# Fitting a minibinder to a bacterial methyltransferase

The binder covers a surface of strands, loops and helices on a methyltransferase from Pseudomonadota, where nonpolar side chains lie among charged ones.

Target sequence: MSINRPDGGLFPRPVNGDCAALLAEMASGCVDLFITSPPYFMGKSYDRSYRVEDFYKDVRSIAPDSSRIVRPGGNMAWQVGYHVTDSHLLPLDFAVHDVFRADESINLRNRIIWQFGHGTHAKRRFSGRHEMILWYGKGSDSYFDLDAVRVPQKYPGKKHYKGPRKGEYSGNPNGKNPSDVWDIPNVKAKHVEKTAHPCQFPIALAQRLVRALSPIGGLVFDPFNGSGTSGIAACLEGRQFLGADTSTEFCEIAVERYRQLQTETLPYRPIDRPILQPTGKEAVAKTPPHFAFREQD

Starting minibinder, 78 residues: MRHLEITVIEPDGNKLYVRQEGDTLTIEGVRPNGERLARLVRKDGDEPVLTILNPSVSPELIAVMRAPMAFLNRVFEP

Each design in this ranked series makes one replacement in the parent, meaning the best design so far, and is compared with it. All structures and binding effects come from computation rather than experiment.

## The binder's first strand

Q: What does V8W do in the first strand?

A: It is predicted to be tolerated, with no clear gain, so Val8 stays. Neither the start nor this bulkier design can be placed reliably on the target, leaving no contacts to compare.

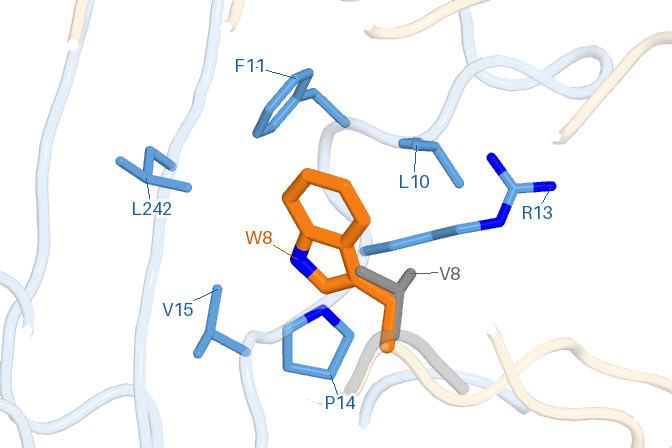
V8W near target Leu10, Phe11, Arg13 and Val15, with the old side chain gray, the new one orange and target residues blue. Throughout, dashed lines are the polar contacts of just the one model drawn; the text counts only contacts that most of the models share.

Q: How does E10P, further along the strand, compare?

A: It is expected to hurt and is set aside. Proline removes a charge and a backbone hydrogen-bond donor, but with both poses uncertain, contacts cannot explain the result.

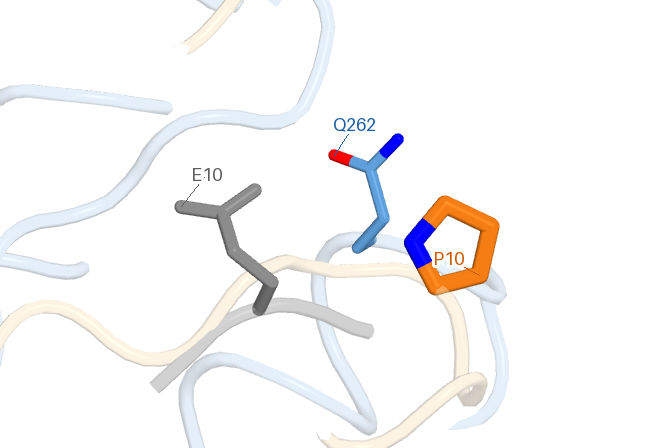
E10P near target Gln262, with the old binder overlaid on the new pose.

Q: What about E10M?

A: This design is inferior by the score. Methionine is long and flexible like glutamate, so the missing charge may matter, although there is still no dependable pose to examine.

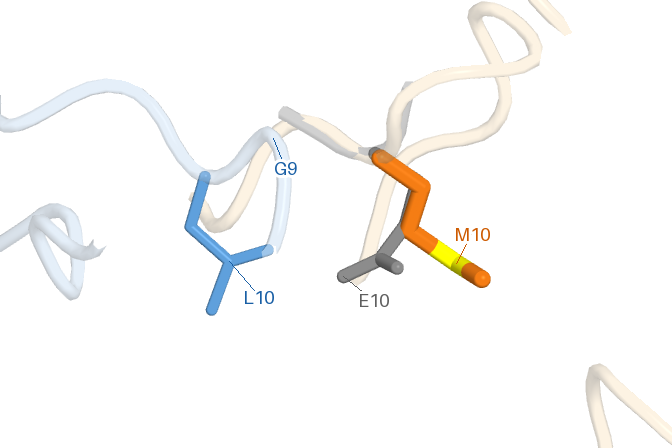
E10M near target Gly9 and Leu10, with the old binder overlaid on the new pose.

Q: And E10L?

A: It is computed to be unfavorable, and its placement is again unresolved. All three uncharged replacements rank below glutamate, suggesting a role for the acid. Glu10 is kept.

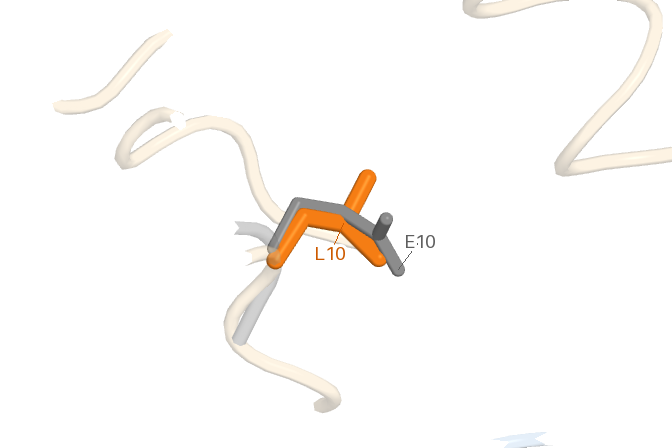
E10L, with the old binder overlaid on the new pose and no target residue near enough to draw.

## The binder's helix and tail

Q: What follows from F76L, in the loop after the helix?

A: It is predicted to be advantageous, and this design becomes the parent. The binder now takes a well-defined position, with its Leu76 against target Glu25 and Met26. Leucine may fit there more easily than a broad aromatic ring, though the earlier pose is too uncertain to show what Phe76 does.

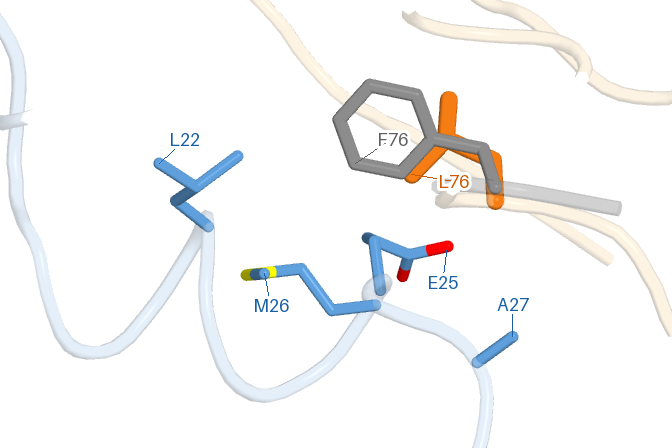
F76L beside target Leu22, Glu25, Met26 and Ala27.

Q: How does F71D, within the helix, fare?

A: The replacement is expected to hurt. In the parent, binder Phe71 rests against a nonpolar patch of target Phe11, Leu219 and Leu242; with aspartate, the pose becomes uncertain. Burying a charge among those side chains is probably costly, and Phe71 stays.

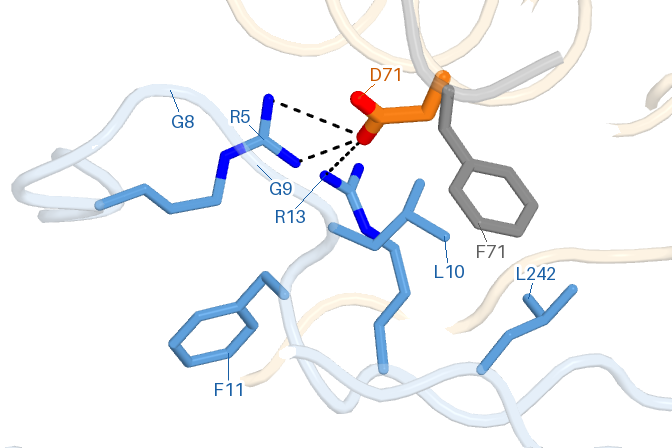
F71D with nearby target residues, including Phe11, Arg13 and Leu242.

## The binder's first and second strands

Q: What is the effect of I9N in the first strand?

A: It is predicted to be severely damaging and is dropped. Binder Ile9 touches Val255 on a target helix, whereas the asparagine design has no reliable placement. A small polar amide is likely a poor partner for valine.

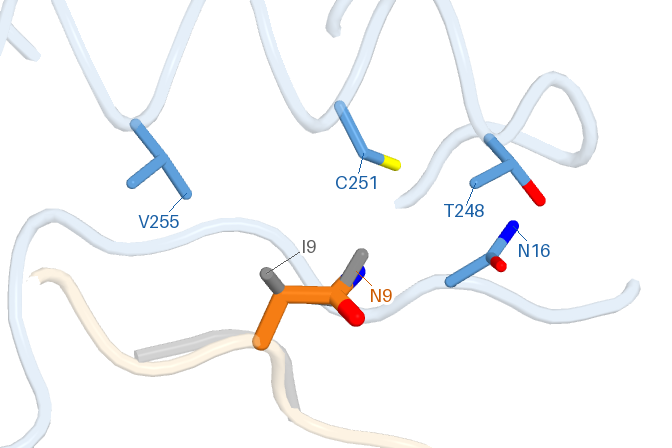
I9N overlaid on the parent's pose, near target Asn16, Thr248, Cys251 and Val255.

Q: Where does L16K, in the second strand, rank?

A: It is far inferior by the score, so Leu16 remains. That binder residue has no consistent target contact, yet lysine leaves the pose unresolved. Direct contacts do not explain this; leucine may support the binder's own fold.

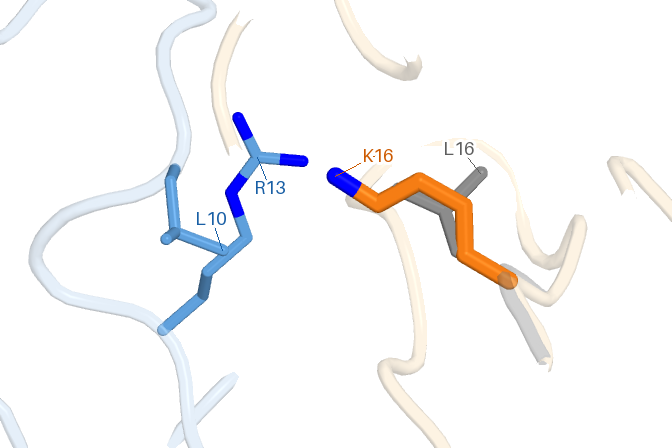
L16K overlaid on the parent's pose, near target Leu10 and Arg13.

Q: What does I9F do in the first strand?

A: It is expected to help greatly, and it joins F76L in the parent. Where isoleucine meets only target Val255, binder Phe9 also lies against Pro14, Asn16, Thr248, Cys251 and Glu252, and its backbone hydrogen-bonds to that of Pro14. The ring appears to fill the space between a target loop and helix.

Elsewhere, binder Lys15 gains a salt bridge to target Glu252, and binder Pro11 and Val64 reach target Met1 and Ile3, respectively. Binder Val75 loses touch with target Cys30.

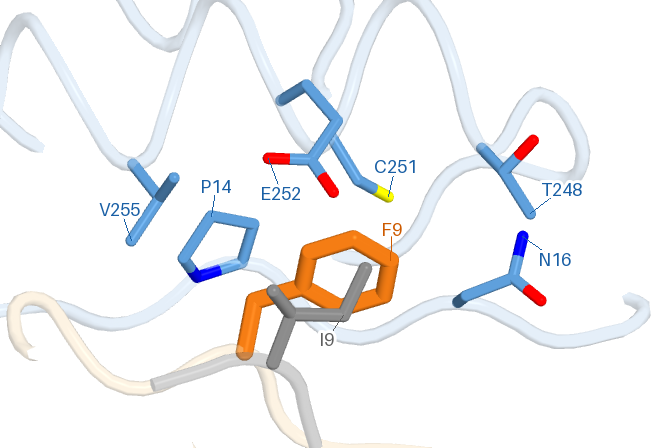
I9F among target Pro14, Asn16, Thr248, Cys251, Glu252 and Val255.

Q: How does E10L behave in this parent?

A: It is computed to be highly unfavorable, and Glu10 is retained. Here binder Glu10 lies along target Arg13 and forms a salt bridge with it. Leucine cannot pair with that charge, and the design loses its defined pose. A need for this pairing would also fit the earlier results at this position.

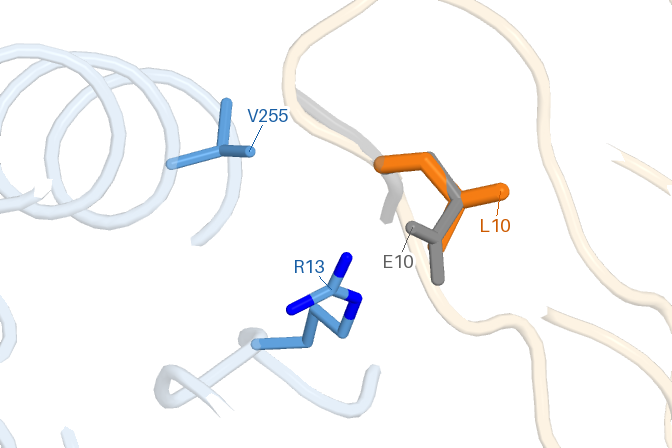
E10L overlaid on the parent's pose, near target Arg13 and Val255.

Q: What happens with F9Q?

A: The design is much inferior by the score, so Phe9 stays. Binder Gln9 keeps the backbone hydrogen bond and still touches target Pro14 and Val255, but no longer Asn16, Thr248, Cys251 or Glu252. The binder also loses its Lys15 salt bridge and the contacts of its Pro11 with target Met1 and Arg259, while its Pro68 reaches target Leu10. Since the backbone bond survives, phenylalanine's advantage probably lies in the ring's packing.

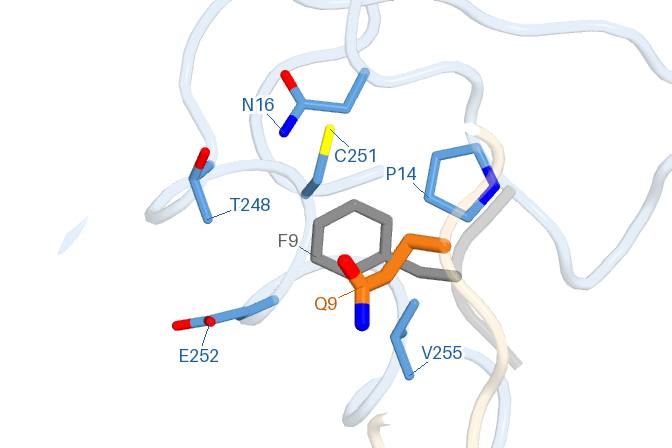
F9Q among target Pro14, Asn16, Thr248, Cys251, Glu252 and Val255.

## The target's N-terminal segment

Q: What comes of V64I in the binder's helix?

A: It is predicted to be tolerated, ranking about level, and the parent is unchanged. Both side chains touch target Ile3, so the extra carbon seems to add little. Further along, binder Val75 loses a contact with target Met26.

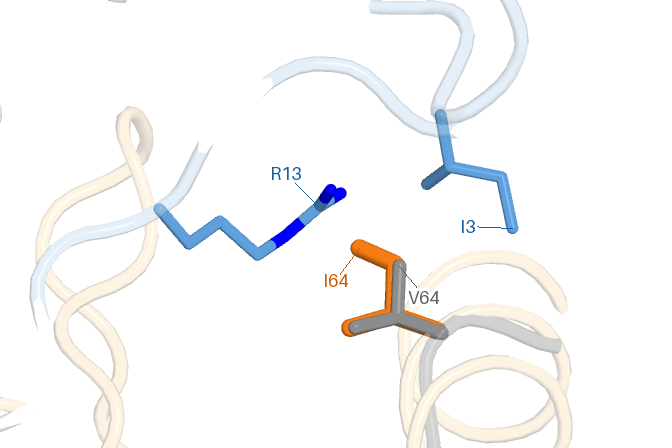
V64I beside target Ile3 and Arg13.

Q: And P68D, one helical turn away?

A: This replacement is computed to be favorable and is carried forward. Binder Pro68 has no lasting target contact, whereas Asp68 touches target Met1 and forms a salt bridge with Arg13. Binder Gln20 gains a hydrogen bond to target Glu25, and target Met1 now meets binder Phe71 instead of Pro11. The new charge pair is a plausible cause, though removing proline from a helix may also help.

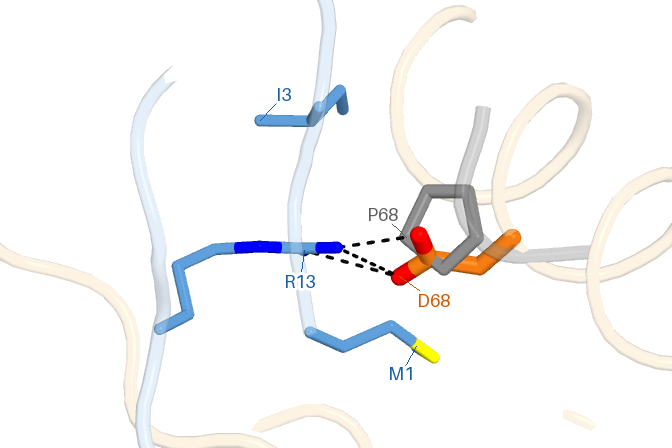
P68D beside target Met1, Ile3 and Arg13.

## Around the rim of the interface

Q: How does P11Y, in the loop after the binder's first strand, compare?

A: It is expected to hurt badly, and Pro11 is kept. Proline sits against target Arg259, while tyrosine meets target Asp7 instead. Binder Phe9 loses its packing against target Pro14, the Lys15 salt bridge breaks, and binder Asp68 leaves target Met1 and gains a bridge to Arg5. Such scattered changes suggest that the whole binder shifts, perhaps because proline holds the loop in shape.

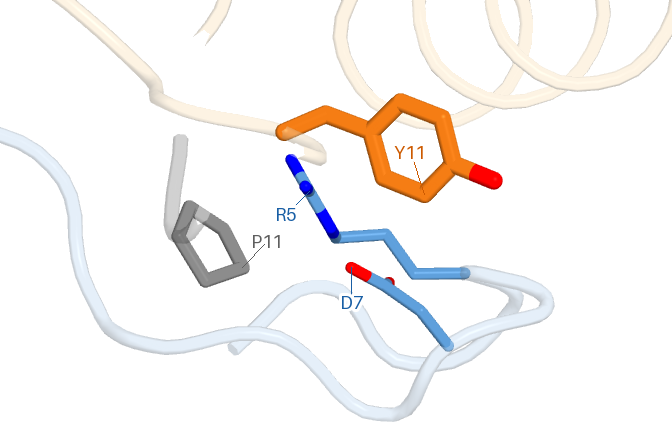
P11Y near target Arg5 and Asp7, with the old binder overlaid on the new pose.

Q: What does K15I do in the second strand?

A: It is predicted to be very damaging and is not kept. Binder Lys15 pairs with target Glu252, but isoleucine finds no steady partner. Binder Asp68 and Phe71 also lose target Met1, although binder Pro11 gains target Val255. The missing salt bridge is the likeliest explanation.

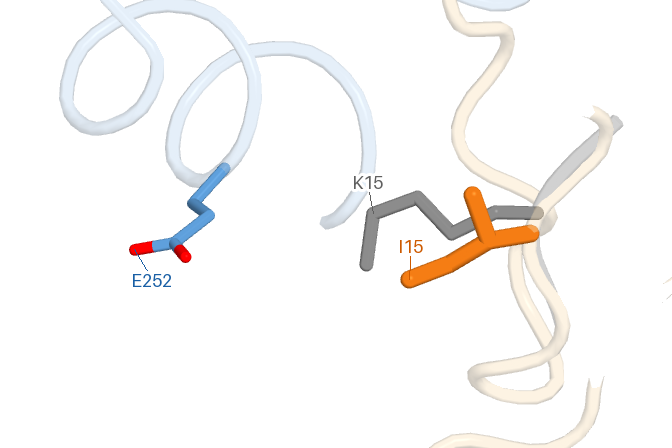
K15I near target Glu252.

Q: How does V75L, at the end of the helix, fare?

A: It is about equal by the score, so Val75 stays. Both residues hydrogen-bond through their backbone to that of target Ala27. Leucine adds contacts with target Met26, Cys30 and Leu242, but binder Phe71 loses Leu242, so the gain and loss may cancel.

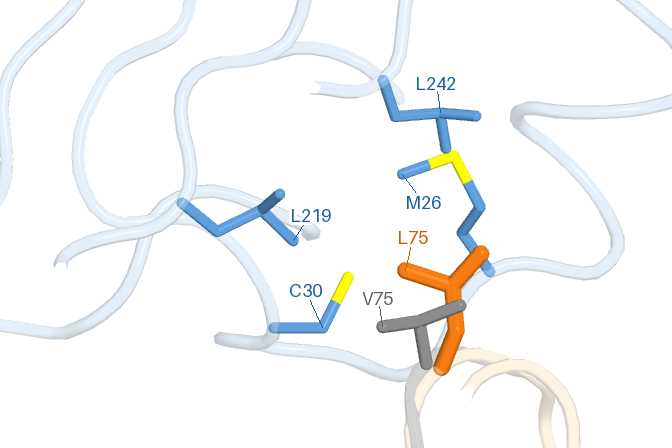
V75L near target Met26, Cys30, Leu219 and Leu242.

Q: What is the effect of K15R?

A: It is computed to be roughly neutral, and the parent keeps Lys15. Arginine preserves the salt bridge to target Glu252. Together with K15I, this suggests that positive charge matters more here than exact shape.

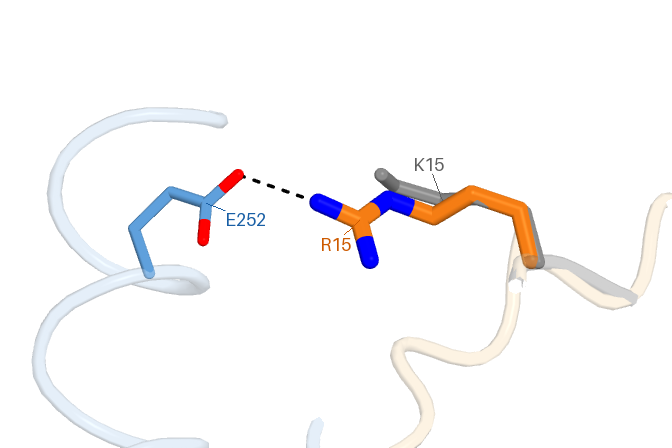
K15R near target Glu252.

## The interface as a whole

The best design is I9F/P68D/F76L, far superior to the start by the score and with a confidently modelled interface.

Its sequence: MRHLEITVFEPDGNKLYVRQEGDTLTIEGVRPNGERLARLVRKDGDEPVLTILNPSVSPELIAVMRADMAFLNRVLEP

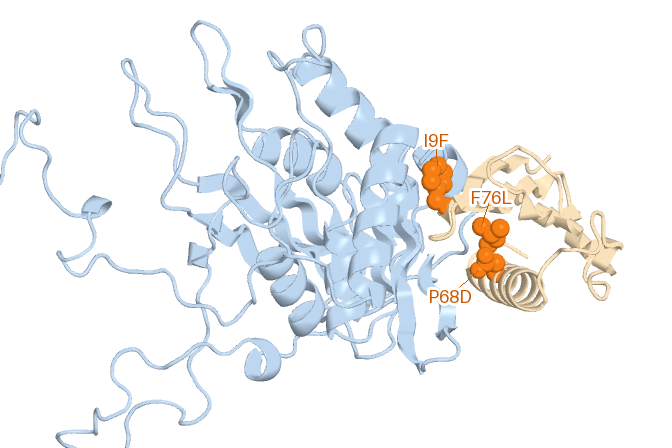
The final complex, with the target pale blue, the binder pale orange and the I9F/P68D/F76L side chains as orange spheres.

The predictions favor a binder whose first strand runs along the target's Pro14 to Asn16 loop, held by backbone hydrogen bonds from binder Thr7 and Phe9. At the other end of the binder, the backbones of Val75 and Glu77 bond to target Ala27 and Glu25.

For packing, they favor an aromatic ring at binder position 9, between that loop and the target helix bearing Val255. They also favor binder Phe71 against target Met1, Leu219 and Leu242, and binder Leu76 beside target Glu25 and Met26. For charge, they favor acids at binder positions 10 and 68 facing target Arg13, and lysine or arginine at position 15 facing target Glu252.

The replacements to avoid, by these predictions, put a polar amide at binder position 9 or an acid at 71, remove the charge at 10 or 15, or exchange Pro11 for tyrosine or Leu16 for lysine. Slightly larger nonpolar side chains at 64 and 75 are tolerated but bring no expected gain in binding.